The surface this binder covers has two parts. One is a helical face of leucines and aromatic rings, bordered by charged side chains. The other is a patch of phenylalanines near the end of the chain. Both belong to our target, a terminase from Bacteroidota, or possibly one domain of it.

Here is the target: MKKEEKEKKIKTEFNKLKKLFKELDKDNDKDKIELANRLIRQVSFMEITLLDLQERINKEGSVDLFEQGSQKMIREHPAVKSYNSMIKNYNATIKQLNDLLPKNEAKVKVDDGFNDFVNNRHD

And here is the starting design, a 64-residue minibinder: MTDEEFVEEILRADRYAKIRLVLAIRFGPLNGPLPEAQARVRSALRAVQKRIKKIKRVLKELRS

The two are predicted to dock like this:
């Protein structure tokens, strides 16, 4: 992947995630918003870099034949090590983004009274 | 608590639920969730988005 194409894709992913987390602005302090933006920037970079590493591995293989003198051995492609290390950081960053959200519930509530409110409303 | 405050709390909760569902779709487990689990998450996201639209209409009526 060319440098300019990668930078454009990173910016696109950053903007998508920033728009998604816009809802935090209404109920959260400035420090939490700044942390979210930093995490979003990191996730956007890592997401595109992981795709680029995967493309390289797909093209060149996950292992190669390494020759030194008369010895031959199978070794891991360098991009595989980089991928495995970065995917851990990527997953940890996504967890940090989730942790910025209120801890009330991990799923939509079954009944919070909104339907009853609407049905009992009069105009 | 006023009716407006009540509806605002519901809207806030649904907005956070939307973010969690979008993150689950985009950033699920390394190999992605099973197709059945993906379908459930996408269905829940559509339901939350539809409900957010209804909540916003109700909130606008309360403020008018």
């Amino acid at each position: 992947m060319k440098k300019e194409e990668k930078e454009k894709k990173i910016k696109t992913e950053f903007n998508k995630l920033k728009k998604l987390f816009k809802e935090l602005d209404k109920d959260n302090d400035k420090d939490k918003i700044e942390l979210a933006n930093r995490l979003i920037r990191q996730v956007s970079f890592m997401e595109i870099t992981l795709l680029d590493l995967q493309e390289r591995i797909n093209k060149e293989g996950s292992v190669d034949l390494f020759e030194q003198g008369s010895q031959k051995m199978i070794r891991e492609h360098p991009a595989v090590k980089s991928y495995n290390s970065m995917i851990k950081n990527y997953n940890a960053t996504i967890k940090q983004l989730n942790d910025l959200l209120p801890k009330n519930e991990a799923k939509v509530k079954v009944d919070d009274g909104f339907n009853d409110f609407v049905n009992n409303r009069h105009d | 608590m006023t009716d407006e405050e009540f509806v605002e709390e519901i809207l806030r909760a649904d907005r956070y639920a939307k973010i969690r569902l979008v993150l689950a779709i985009r950033f699920g487990p390394l190999n992605g969730p099973l197709p059945e689990a993906q379908a459930r998450v996408r269905s829940a996201l559509r339901a939350v988005q539809k409900r957010i639209k209804k909540i916003k209409r109700v909130l606008k009526e309360l403020r008018s």

Every structure and binding effect I describe is a prediction, and none is a measurement. Each trial makes one substitution in the binder and is compared with the working design, the best we have at that point.

We begin with Glu61Trp, where the predicted outlook for binding is neutral. Glu61, on the binder's second helix, forms a salt bridge with the target's Arg121. Tryptophan gives that up and only grazes the target's Asp123. The bridge appears dispensable, and we keep the starting design.

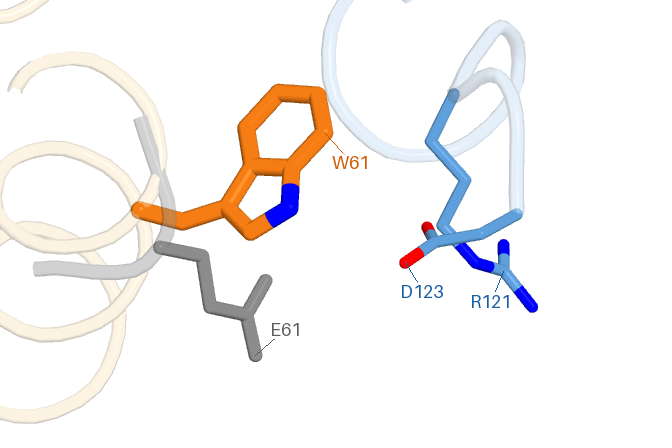
Glu61Trp beside the target's Arg121 and Asp123, with the old side chain gray, the new one orange and target residues blue. These views use one predicted model apiece and draw its polar contacts as dashes; the text goes by what most predictions agree on, which may be fewer bonds.

Consider Arg20Leu, on the first helix. Predicted affinity is sharply lowered. Arginine lies against the target's Leu101 and hydrogen-bonds to the backbone of Leu101 and Pro102. Leucine's side chain cannot donate a hydrogen bond, which may be why the variant finds no reliable placement on the target.

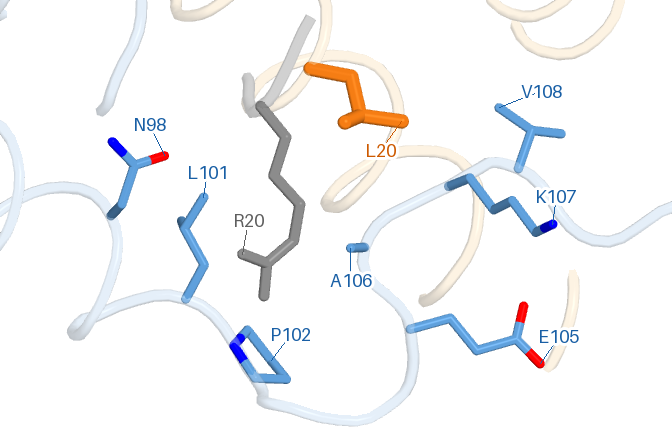
Arg20Leu laid onto the earlier pose, near the target's Leu101 and Pro102.

After Arg51Ala, modelled affinity stands about level with the working design. This second-helix arginine pairs with the target's Asp112 and touches Phe114, while alanine makes no lasting contact. The binder shifts: its first helix leaves the target's Phe117, but gains contact with Asn91, Ile94 and Leu97. Those changes may offset each other.

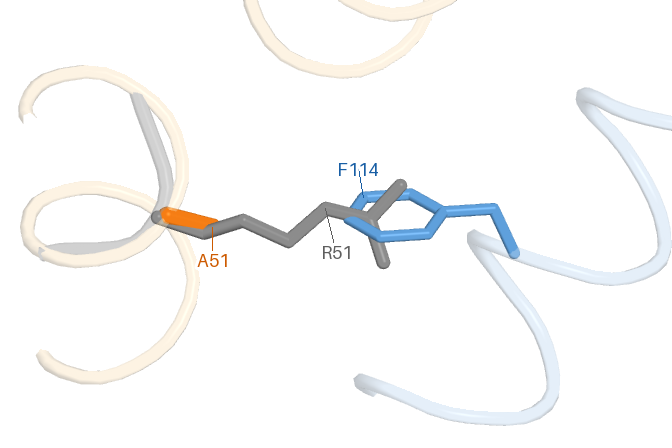
Arg51Ala and the target's Phe114, with the old binder laid onto the new pose.

A turn further along, Lys54Arg makes for an essentially unchanged binder in the prediction. Both long, positive side chains rest on the target's Phe114. Arginine trades contact with the target's Val118 for a hydrogen bond to Asn115, apparently an even exchange, so lysine stays.

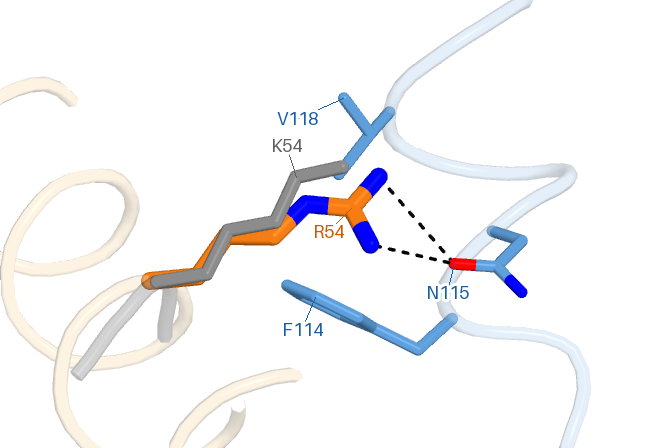
Lys54Arg with the target's Phe114, Asn115 and Val118.

Now we change the first helix by Phe27Arg. What follows is a predicted enhancement of binding. The ring sits against the target's Leu17, Val43, Tyr90 and Ile94, and arginine retains only Ile94. Meanwhile, the binder's Leu23 gains the target's Ile94 and Leu97, and its Tyr16 gains Leu101. Better seating of these neighbors may outweigh the lost ring. This becomes the working design.

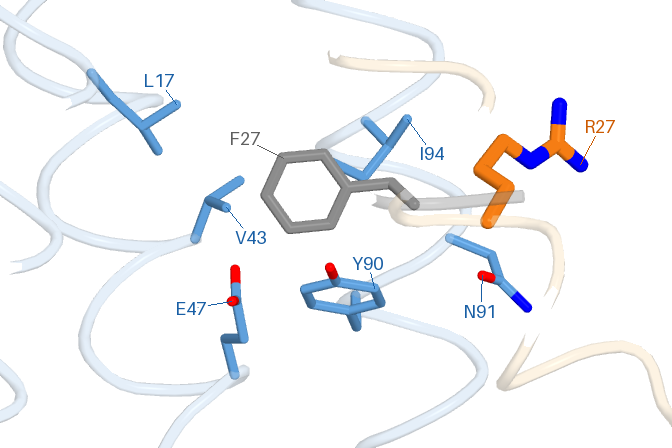
Phe27Arg among the target's Leu17, Val43, Tyr90 and Ile94.

Introduce Leu62Asp and you get a steep decline in predicted binding. Leu62, near the end of the second helix, rests on the target's Phe117. With aspartate, no convincing complex emerges. A short, charged side chain is presumably a poor partner for that oily ring.

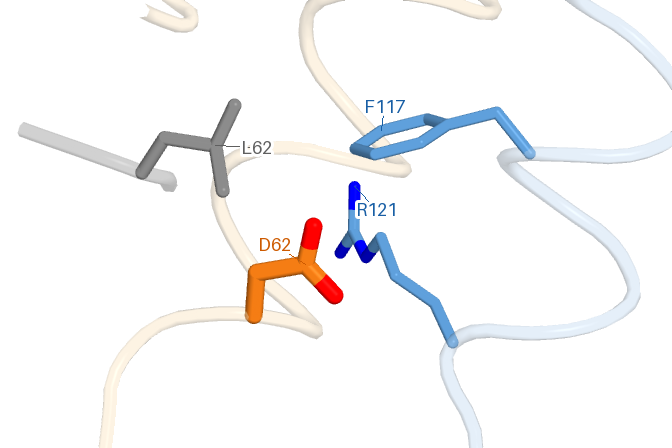
Leu62Asp laid onto the earlier pose, beside the target's Phe117 and Arg121.

For Leu23Lys, the computed outlook is strongly negative. This first-helix leucine nestles among the target's Phe21, Ile94, Leu97 and Asn98, and the lysine variant cannot be placed with confidence. The likely cost is burying a charge in largely nonpolar surroundings, away from water.

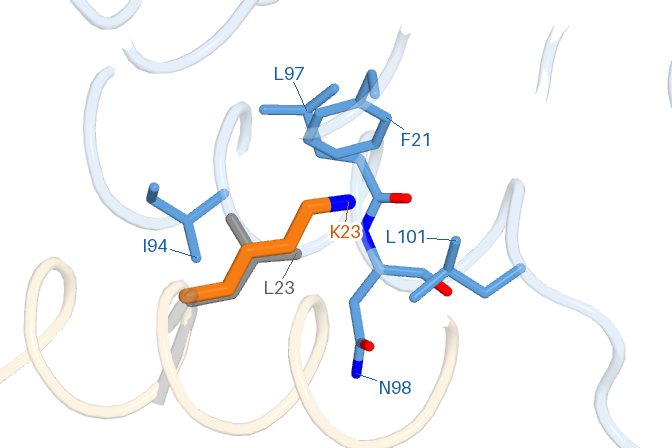
Leu23Lys laid onto the earlier pose, among the target's Phe21, Ile94, Leu97 and Asn98.

Take Arg20Ile. Expected affinity is lowered. In the working design, arginine touches the target's Leu101 and Ala106 and hydrogen-bonds to the backbone of Pro102. Isoleucine preserves the packing and loses the hydrogen bond, which suggests that nonpolar contact alone falls short here.

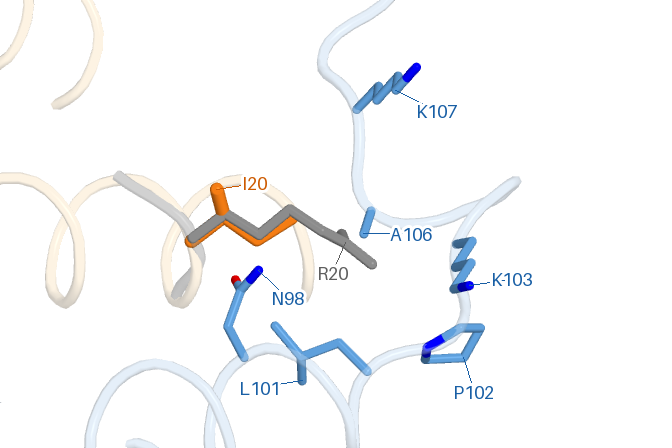
Arg20Ile with the target's Leu101, Pro102 and Ala106.

With Arg20Thr, predicted affinity stands below that of the working design. Threonine keeps only the target's Ala106, although the binder's Tyr16 picks up Glu105. Its hydroxyl is probably too close to the helix to reach the target's backbone. All three replacements lack arginine's reach as a donor, though that does not explain why leucine fares worst.

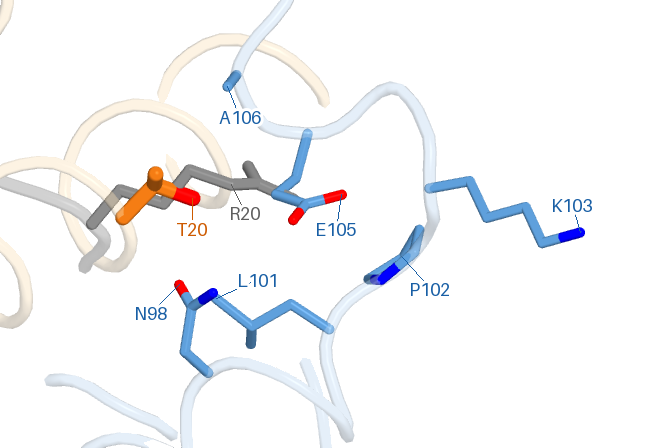
Arg20Thr with the target's Leu101, Pro102 and Ala106.

Pro33Leu, in a binder loop, makes for a much better binder in the model. Neither side chain has a steady contact with the target. Elsewhere, the binder's Arg26 moves away from the target's like-charged Lys16 and settles against Glu47. But its Arg15 approaches the target's Lys26, also positive, and its Leu23 leaves Asn98. These mixed changes hardly explain the gain; perhaps removing proline lets the backbone settle differently. We carry Leu33 forward with Arg27.

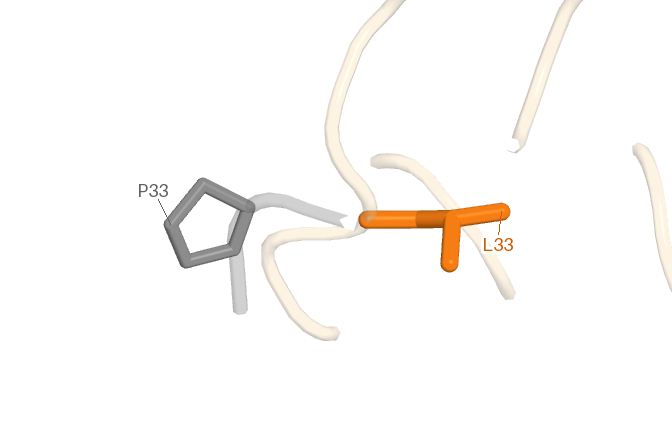
Pro33Leu, with no target residue close enough to be drawn.

The next substitution is Arg12His, on the first helix, and what follows is a severe impairment of predicted binding. Arginine forms a salt bridge with the target's Asp27. Histidine, shorter and mostly uncharged, only brushes the target's Lys26 and Asn104, and the binder's Arg15 and Lys54 also lose some packing. This charge pair seems to matter.

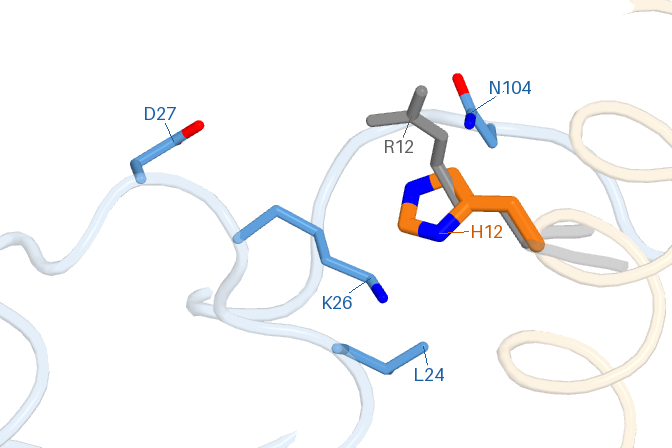
Arg12His with the target's Lys26, Asp27 and Asn104.

Put in Tyr16Gln, one turn along, and you get a large drop in computed binding. Tyrosine spreads across the target's Leu24, Leu101 and Pro102 and hydrogen-bonds to Asp27. Glutamine holds on to Pro102 alone. The site seems to suit a broad ring with a polar tip.

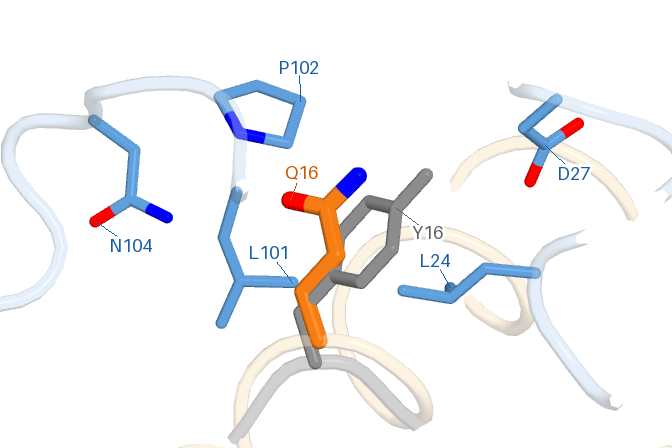
Tyr16Gln with the target's Leu24, Asp27, Leu101 and Pro102.

Back on the second helix, the predicted outlook for Val58Ser is very poor. Valine presses on the target's Phe114, and with serine the model finds no dependable binding arrangement. A small hydroxyl side chain probably cannot replace the nonpolar cover that valine gives the ring.

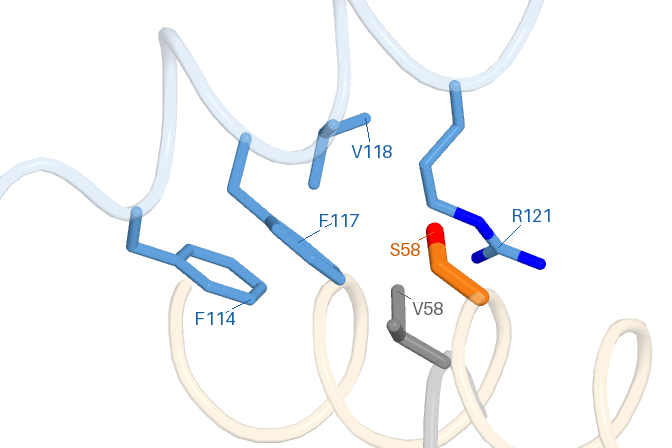
Val58Ser laid onto the earlier pose, near the target's Phe114 and Phe117.

Consider Ile10Val, on the first helix. Predicted affinity is neither appreciably raised nor lowered. Valine touches the target's Asp112 and Phe114 just as isoleucine does, and the binder's Phe6 now reaches Phe114 too. Losing a methyl group appears tolerable, but isoleucine stays.

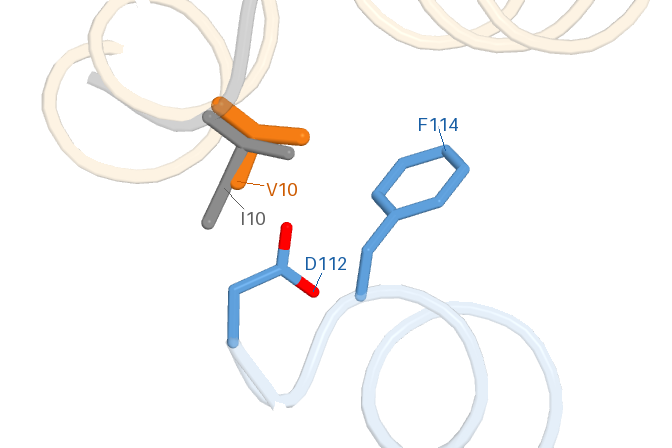
Ile10Val with the target's Asp112 and Phe114.

After Ile10Leu, expected affinity stands roughly level with the working design. Leucine branches at a different carbon, yet meets the same target residues, Asp112 and Phe114. Exact shape seems to count for little among these three aliphatic side chains.

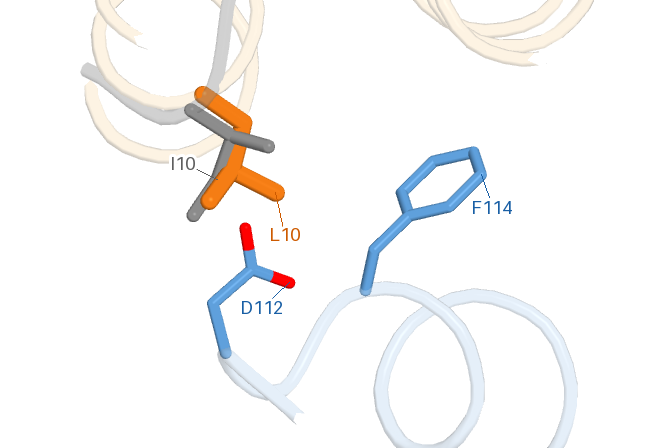
Ile10Leu with the target's Asp112 and Phe114.

Leu62Phe makes for a far worse binder in the prediction. Leucine's contact with the target's Phe117 disappears, and the new ring finds no stable partner. The pose shifts, taking the binder's Phe6 off the target's Gly113 and its Ile10 off Asp112 and Phe114. Since both aspartate and phenylalanine do badly, I infer that size and shape matter here alongside nonpolar character.

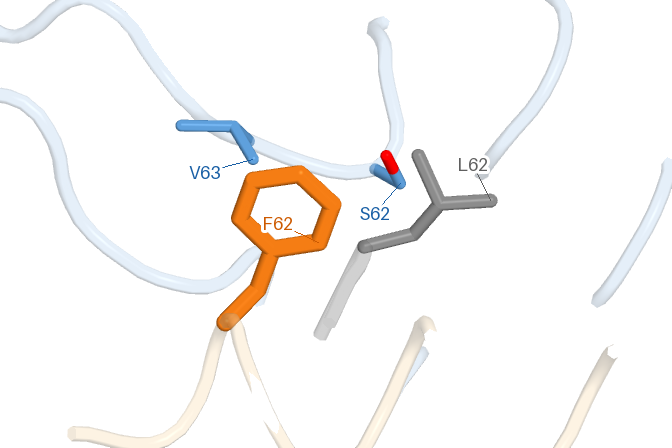
Leu62Phe near the target's Ser62 and Val63, with the old binder laid onto the new pose.

We change the binder by Val58Glu, and a large impairment of predicted binding follows. Where valine covers the target's Phe114, glutamate leaves us without a trustworthy complex. Serine and glutamate differ in length and charge, so their shared polarity is the likelier problem.

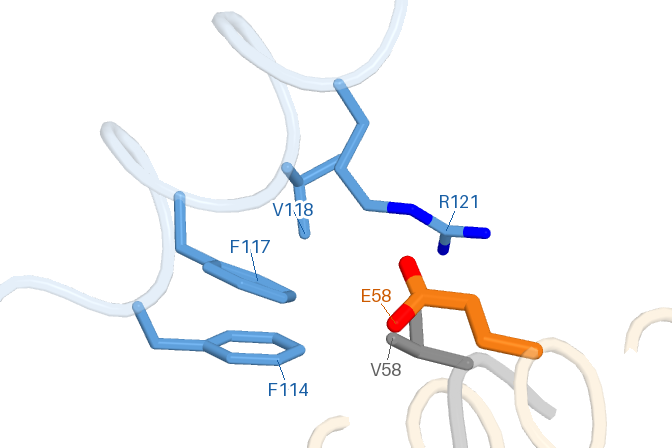
Val58Glu laid onto the earlier pose, near the target's Phe114, Phe117 and Arg121.

The best design overall carries Phe27Arg and Pro33Leu, and is predicted to bind far better than the start: MTDEEFVEEILRADRYAKIRLVLAIRRGPLNGLLPEAQARVRSALRAVQKRIKKIKRVLKELRS

Its interface is modelled with confidence. The binder's Arg27 now rests on the target's Tyr90. Its Leu30 meets the target's Leu50, Leu51 and Tyr90, and its Asn31 hydrogen-bonds to Asn91, contacts the starting design lacks.

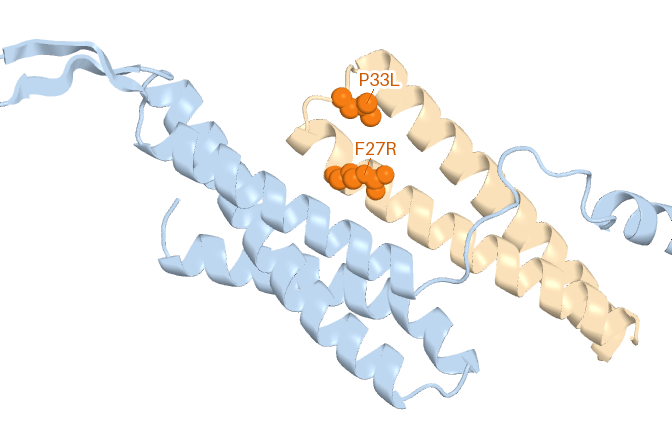
The final complex, with the target pale blue, the binder pale orange and the side chains that differ from the start as orange spheres.

So what does this target want? On the helical face and its neighboring loop, the predictions favor leucine at binder position 23 for the nonpolar site around the target's Phe21, Ile94 and Leu97. They favor tyrosine at 16 to span the target's Leu24 and Leu101, arginine at 12 to pair with Asp27, and arginine at 20 to reach the backbone of Pro102. They also prefer arginine to phenylalanine at binder position 27, and leucine to proline at 33, both perhaps for indirect reasons.

On the target's Phe114 and Phe117, the predictions favor modest aliphatic side chains, valine at binder position 58 and leucine at 62. Position 10 accepts isoleucine, valine or leucine, and 51, 54 and 61 each tolerate the substitution tried. What they advise against is charge at 23, polar side chains at 58, aspartate or a bulky ring at 62, and shortening the side chains at 12, 16 and 20 that reach the target's polar groups.